# Interface edits in a minibinder against a DUF4433 domain-containing protein

The target was a DUF4433 domain-containing protein from Hyphomicrobiales.

Target sequence: MQLFHFSDLGNIAVFTPRPVKVATPQPEGREWLSGPLVWAIDDWHAPMYLFPRACPRVFAWPTEATTPPDRQAFNAITSCRMVAHIEKRWFDRLSRAKLFRYTLPADGFEQVGDTDGLWVSREAVTPTDVDRITDIPRALEKAGVELRILPSLQTLQPLWSTSLHVSAIRMHNSGH

Starting binder sequence: NFLELMFELFLILFKEEKDGKKVFEKLLEFVEEAKKKGFPEETIEEAQFLVKRFKDEFYFENFN

The predicted pose of the binder on its target:
């Protein structure tokens, strides 16, 4: 299993655990999830972070829990495995951005959720490889992600009423 | 509808509040008030599932 971490910096020698930004309730026996962590994502879910750091985005994809009607509706609008939505004002920034994808050894990582592709380490991690990404829209296309450009992400509220997986990232930077 | 109001509340709190515990406390209070008002059990179960769904959004946000 390969794990990845995306950064705008290409010269990171070691990823050291960092405090979480937003405190969340943790299950009993997993209180350490509130402490300093190194974050990684698996390959299948990695497109969620294939963006400029501050870029607000909403992802949707069907899962095993998605109802047949919702799966059919998703397949009617795209042939891709995922749909990503950004606001129009971010497209030029996305197109011009460059990112560095660090490959991390999976040893010592623990999964945060069941199906999210998110992994954490309490220990410092040395990357084994780094790849530069300079054409993000094309990289998303190659990863099977349809990128949609909207005037506002606010119109996506109905997605959360579906049985699709939906994740929203950096939404505090979205337009009103 | 109640679930739309929960979603609106979540988005407002998610944008304004940096303490996820406070976000979840307010969402749970909202669900408890609906339970007291006699909303259908199915609606309450859906609301509780939605709160769990919103919990994962903070993990996606904390990825740093």
């Amino acid at each position: 299993m390969q794990l990845f971490h995306f950064s705008d910096l290409g010269n990171i020698a070691v990823f050291t655990p960092r405090p979480v930004k937003v405190a969340t309730p943790q299950p009993e026996g997993r209180e350490w999830l509130s402490g300093p962590l190194v974050w990684a994502i698996d390959d299948w879910h990695a497109p969620m972070y294939l963006f400029p750091r501050a870029c607000p985005r909403v992802f949707a994809w069907p899962t095993e829990a998605t109802t047949p009607p919702d799966r059919q509706a998703f397949n009617a609008i795209t042939s891709c495995r995922m749909v990503a939505h950004i606001e129009k004002r971010w497209f030029d920034r996305l197109s011009r951005a460059k990112l560095f994808r660090y490959t991390l050894p999976a040893d010592g990582f623990e999964q945060v959720g069941d199906t999210d592709g998110l992994w954490v380490s309490r220990e410092a991690v040395t990357p084994t490889d780094v790849d530069r990404i300079t054409d993000i829209p094309r990289a998303l296309e190659k990863a099977g992600v349809e990128l949609r450009i909207l005037p506002s992400l606010q119109t996506l509220q109905p997605l959360w009423s579906t049985s699709l997986h939906v994740s929203a990232i950096r939404m505090h930077n979205s337009g009103h | 509808n109640f679930l739309e109001l929960m979603f609106e509340l979540f988005l407002i709190l998610f944008k304004e509040e940096k303490d996820g515990k406070k976000v979840f406390e307010k969402l749970l209070e909202f669900v408890e008030e609906a339970k007291k008002k006699g909303f259908p059990e199915e609606t309450i179960e859906e609301a509780q599932f939605l709160v769990k769904r919103f919990k994962d959004e903070f993990y996606f946000e904390n990825f740093n």

All structures and binding outcomes below were computed predictions, and none was measured.

## The binder's C-terminal segment

Round 1 applied E57S and F63M to the starting design, the initial reference. Glu57 had hydrogen-bonded to the backbone of target Ala168, while Phe63 occupied a pocket of target His5, Trp39, Ala40, Ile41, Tyr49 and Leu118. Against the reference, the variant won on predicted affinity and replaced it. Ser57 kept the hydrogen bond, and Met63 touched the same pocket residues. Flexible methionine may have fitted more easily, though either edit could have supplied the gain.

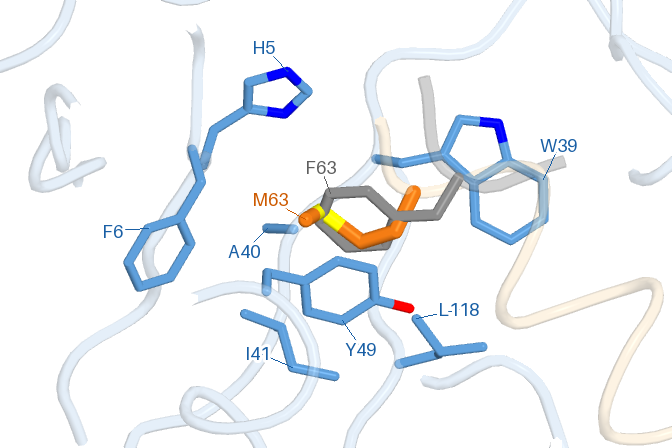
F63M beside target His5, Trp39 and Tyr49, with the old side chain gray, the new one orange and target residues blue. Here and below, any dashes link polar atoms that lie close in one sampled model; the discussion ignores those that don't recur across predictions.

Round 2 paired F54V with M63Y. Phe54 had rested on target Trp160, and Met63 in the pocket. The variant was expected to bind more weakly than the reference. Tyr63 added hydrogen bonds to the backbone of target Phe4 and Phe6, but Val54 lost Trp160, and that missing hydrophobic contact may have outweighed them.

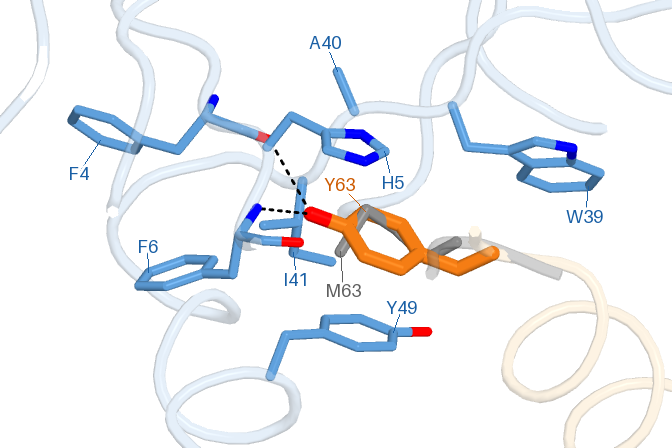
M63Y with target Phe4, His5, Phe6 and Trp39.

Round 3 introduced F49S and Y59H. Phe49 had only grazed the target, whereas Tyr59 hydrogen-bonded to target Thr24 and Gln26 and lay against Trp39, Val112 and Thr115. Together, the edits weakened the predicted interaction. Ser49 made no lasting contact, and His59 bonded to Thr24 and Thr115 but lost Gln26 and Trp39, perhaps through its shorter reach.

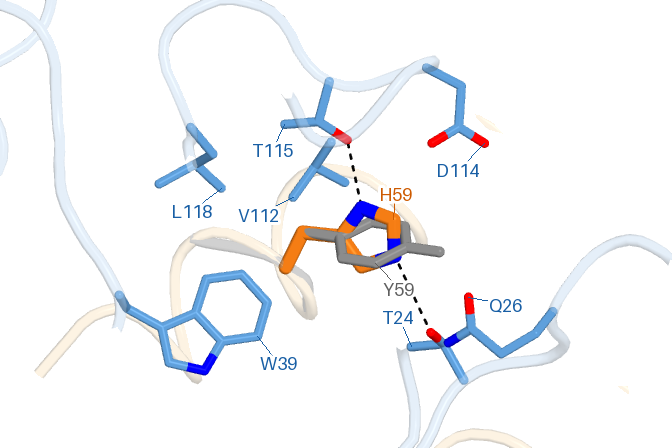
Y59H with target Thr24, Gln26, Trp39 and Thr115.

## Helix 3 and the neighbouring helices

Round 4 combined F14S, G20S and D56R. Phe14 had leaned on target Met171, Gly20 had brushed Val22 and Ala23, and Asp56 had hydrogen-bonded to Thr115. The variant beat the reference on predicted affinity, and all three edits were carried forward. Both serines made only slight contact, while Arg56 bonded to the backbone of target Asp114. A positive charge plausibly suited this acidic loop better than a negative one, although D56R was not tested alone.

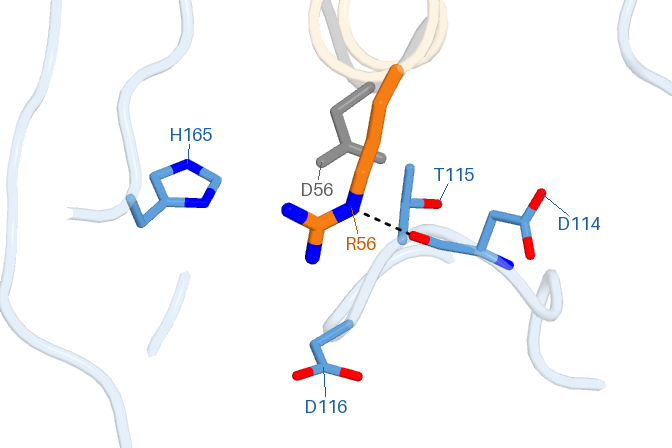
D56R with target Asp114, Thr115 and Asp116.

Round 5 made L3N, L11T and R56L. Leu3 had skimmed target Gln157 and Ser161, Leu11 had sat against Gln154, and Arg56 had bonded to Asp114. Weaker binding than the reference was predicted. Asn3 gained a hydrogen bond to target Ser161, but Thr11 scarcely reached Gln154, and Leu56 traded its bond for packing on Thr115 and His165. Reduced packing at 11 or the lost charge at 56 could have been responsible.

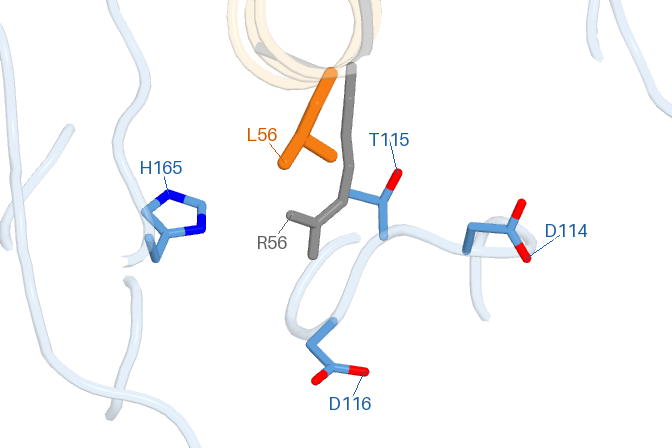
R56L with target Asp114, Thr115 and His165.

Round 6 tested R53Q and F60N. Arg53 had hydrogen-bonded to the backbone of target Trp160, Thr162 and Leu164, and Phe60 had nestled among Met48, Thr115, Leu118, His165, Ser167 and Ile169. The pair greatly weakened the modelled interaction. Gln53 bonded to the backbone of target Val166 instead, and Asn60 bonded to Tyr49 and Asp116 while keeping only Ile169 of the former packing partners. The new bonds probably could not replace arginine's multipoint grip and a buried ring.

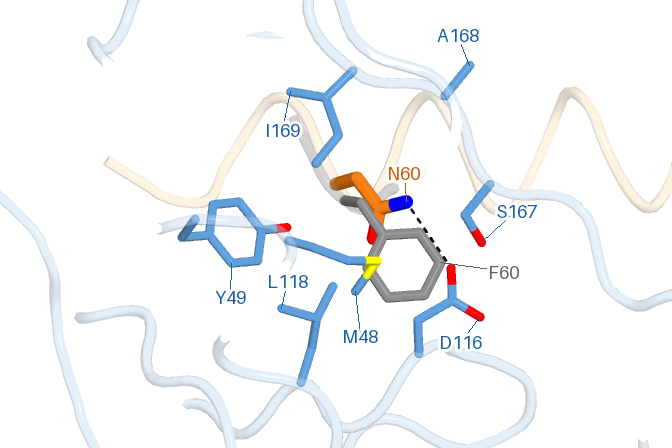
F60N with target Met48, Tyr49, Asp116 and Ile169.

Round 7 brought S20L and M63W. Ser20 had lightly touched target Val22, and Met63 had filled its pocket. Compared with the reference, the variant lost on predicted affinity. Leu20 settled against Val22, but Trp63 gave up target Ala40, Ile41 and Leu118, suggesting that the indole was too bulky to seat fully.

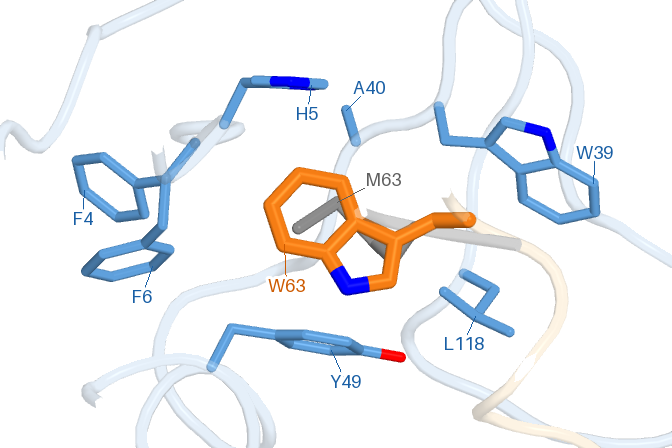
M63W with target His5, Trp39, Ala40 and Tyr49.

## The helix 1 face and the end of helix 3

Round 8 joined L11V, R53Y and N62K. Leu11 had contacted target Gln154, Arg53 had held the backbone around Thr162, and Asn62 had hydrogen-bonded to the backbone of Lys21 and Val22. The variant was expected to bind far more weakly than the reference. No reliable binding arrangement emerged, so the new contacts could not be read. Removing two backbone-binding side chains at once was a plausible cause.

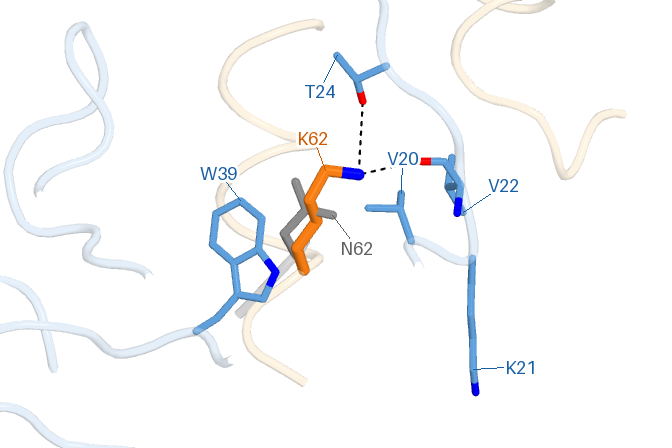
N62K with target Lys21, Val22 and Trp39.

Round 9 comprised F7V, E61A and N62Y. Phe7 had covered target Gln154, Gln157 and Trp160, Glu61 had formed a salt bridge with Arg170, and Asn62 had bonded to Lys21 and Val22. These edits sharply weakened the predicted interaction. The binder shifted, Val7 retained only Trp160, Ala61 lacked the salt bridge, and Tyr62 merely rested on Val22. Any of these losses might have loosened the complex.

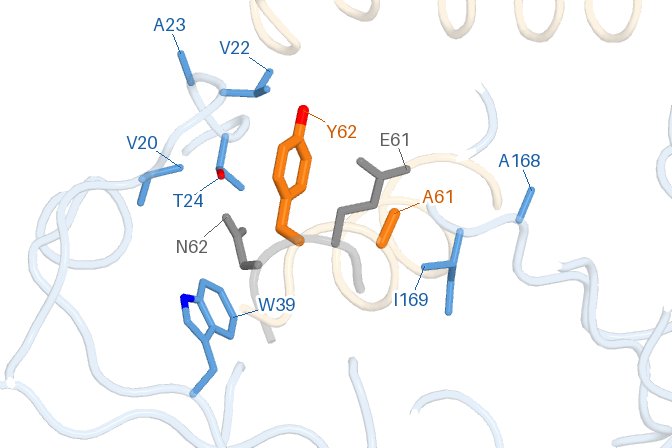
N62Y and E61A with target Val22, Trp39 and Ile169.

Round 10 applied L11F, R56Y and M63L. The original side chains had met target Gln154, the Asp114 backbone and the His5 pocket, respectively. The variant fell far behind the reference on predicted affinity. Phe11 added target Met171, Tyr56 lay on Asp114 without a hydrogen bond, and Leu63 lost His5. Branched leucine may have matched the pocket poorly, but these modest changes did not explain so large a drop.

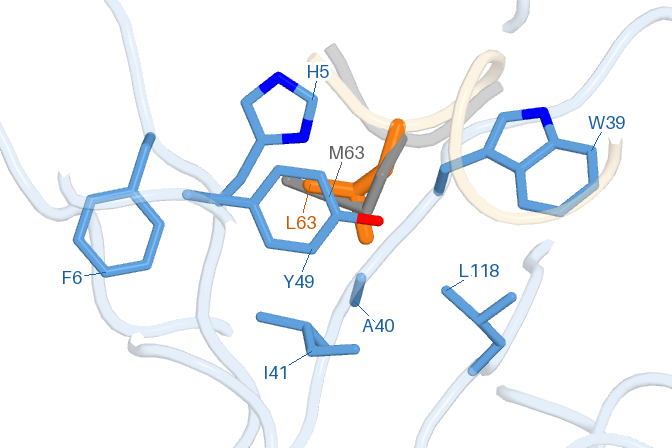
M63L with target His5, Trp39, Ile41 and Tyr49.

Round 11 paired F7N with S14T. Phe7 had spanned target Gln154, Gln157 and Trp160, while Ser14 had just reached His172. Much weaker binding than the reference was expected. Thr14 remained peripheral, and both Asn7 and the binder's Leu11 lost Gln154. As with valine earlier, a smaller side chain at 7 probably covered too little of this surface.

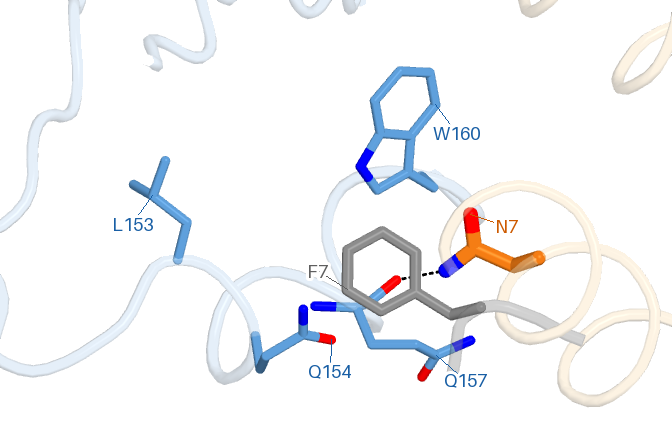
F7N with target Gln154, Gln157 and Trp160.

Round 12 introduced L11M and F60H. Leu11 had touched target Gln154, and Phe60 had occupied the site lined by Met48, Leu118 and Ile169. The combination weakened the predicted interaction. Met11 moved to target Met171, while His60 kept those three lining residues and bonded to Tyr49 and Asp116, but lost Thr115, His165 and Ser167. Its ring may have substituted partly for phenylalanine, consistent with a milder decline than in the asparagine round.

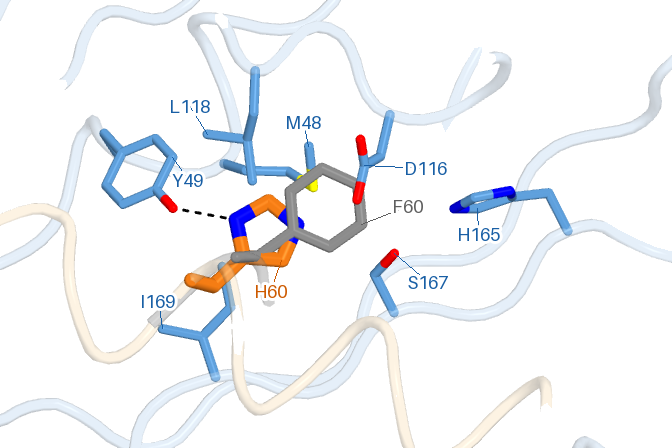
F60H with target Met48, Tyr49, Asp116 and Leu118.

Round 13 tested F49N and F60E. Phe49 had had no persistent target contact, whereas Phe60 had been well enclosed. Against the reference, the variant lost heavily on predicted affinity. Asn49 stayed clear of the target, and Glu60 hydrogen-bonded to target His165 and Ser167 but lost Thr115 and Leu118. Burying a carboxylate among hydrophobic residues, near target Asp116, was the likely cost.

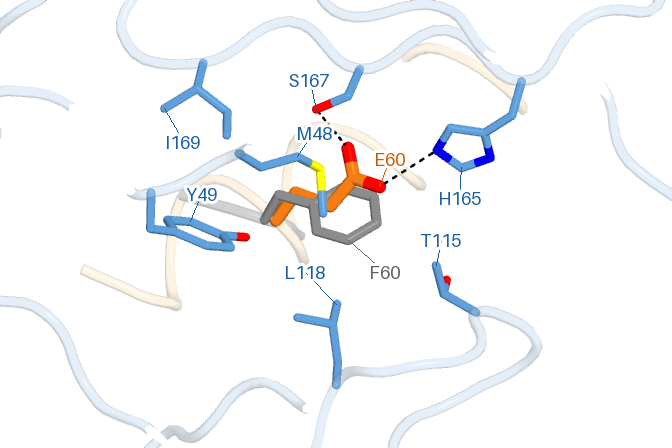
F60E with target Met48, Leu118, His165 and Ser167.

Round 14 made L11Q and L50E. Leu11 had lain against target Gln154, and Leu50 had grazed Trp160. The variant was predicted to bind far more weakly than the reference. Gln11 made no stable contact, Glu50 still only grazed Trp160, and the binder's Phe7 lost Gln154. Polar replacements may have disturbed the hydrophobic face or the packing between the binder's helices, since the lost contacts alone seemed insufficient.

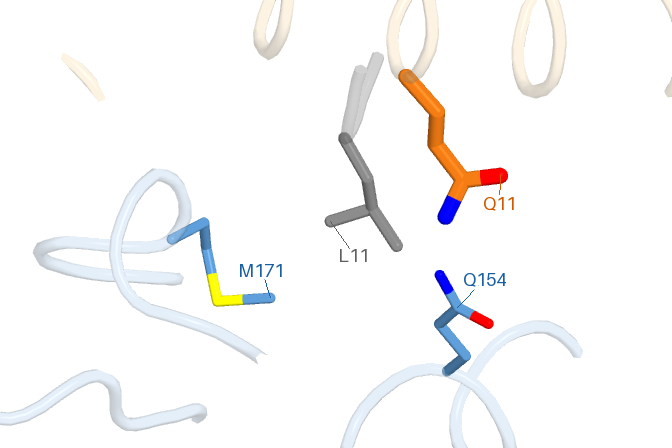
L11Q with target Gln154 and Met171.

## Helices 1 and 2

Round 15 combined K15R and F24L. Lys15 had touched target His172 and His176 and bonded to the backbone of Ser174 and His176, while Phe24 had had no regular partner on the target. The edits strengthened the predicted interaction, and the variant became the reference. Arg15 only rested on Ser174, Leu24 remained unengaged, and the binder's Phe7 gained target Leu156. Arg56 lost its bond to target Asp114, so that bond was apparently dispensable. The contacts offered no clear explanation for the improvement.

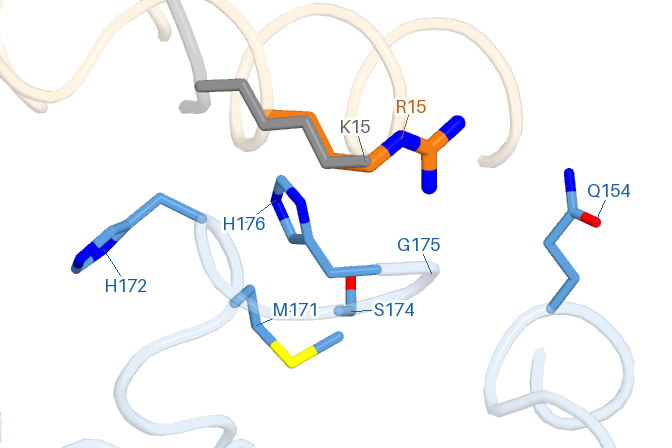
K15R with target His172, Ser174 and His176.

Round 16 paired F10Y with F49N. Neither phenylalanine had engaged the target consistently. The variant surpassed the reference on predicted affinity, and both edits were kept. Tyr10 lightly touched target Trp160, Ala168 and Met171, Asn49 remained free, and the binder's Arg15 gained a bond to the backbone of target Gly175. Tyrosine's hydroxyl may have suited the interface rim, although the evidence was thin. The tolerance of F49N here pointed to F60E as the main liability in round 13.

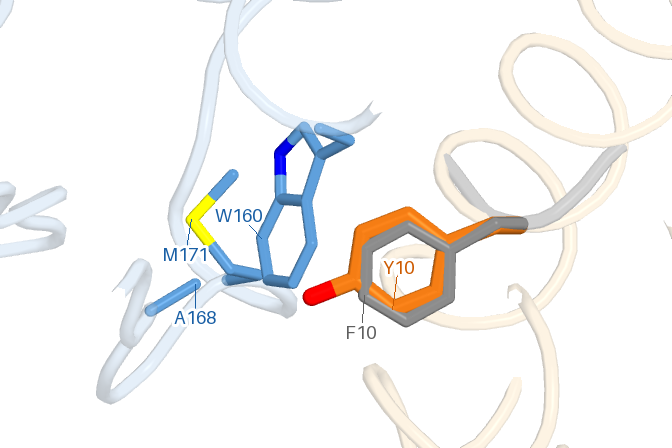
F10Y with target Trp160, Ala168 and Met171.

## The interface as a whole

The round 16 variant was the best overall, with a confidently modelled interface and much stronger predicted binding than the start. It carried F10Y, F14S, K15R, G20S, F24L, F49N, D56R, E57S and F63M.

Final binder sequence: NFLELMFELYLILSREEKDSKKVLEKLLEFVEEAKKKGFPEETIEEAQNLVKRFKRSFYFENMN

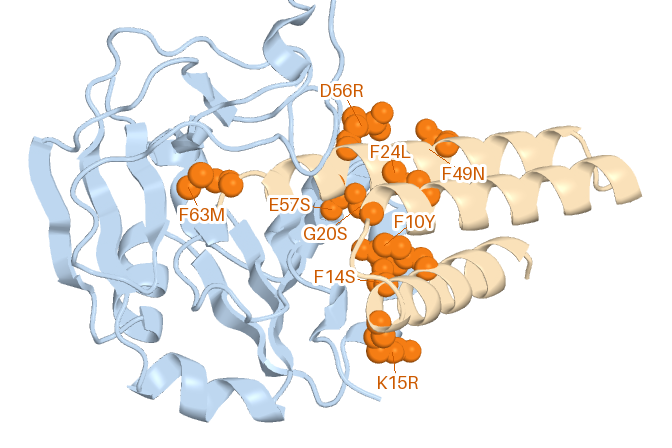
The final complex, with the target pale blue, the binder pale orange and side chains that differ from the start as orange spheres.

Because edits always came in groups, preferences at single positions remained inferences. The predictions favored hydrophobic side chains at three sites: binder Phe60 among target Met48, Leu118 and Ile169; flexible Met63 beside target His5, Trp39 and Tyr49; and binder Phe7, Leu11 and Phe54 over the target helix bearing Gln154 and Trp160. They also favored specific polar anchors, with binder Arg53 and Asn62 bonding to target backbone and Glu61 paired with target Arg170. Tyrosine at 59, a small serine at 57 and arginine at 56, near the target's acidic loop, completed the preferred set.

The predictions argued against polar or charged residues at 60, smaller side chains at 7, and tyrosine, tryptophan or leucine at 63. Every variant that replaced Leu11, Arg53, Glu61 or Asn62 also fared worse. Peripheral positions such as 14, 24 and 49 accepted change, whereas new hydrogen bonds repeatedly failed to rescue variants that had given up hydrophobic packing.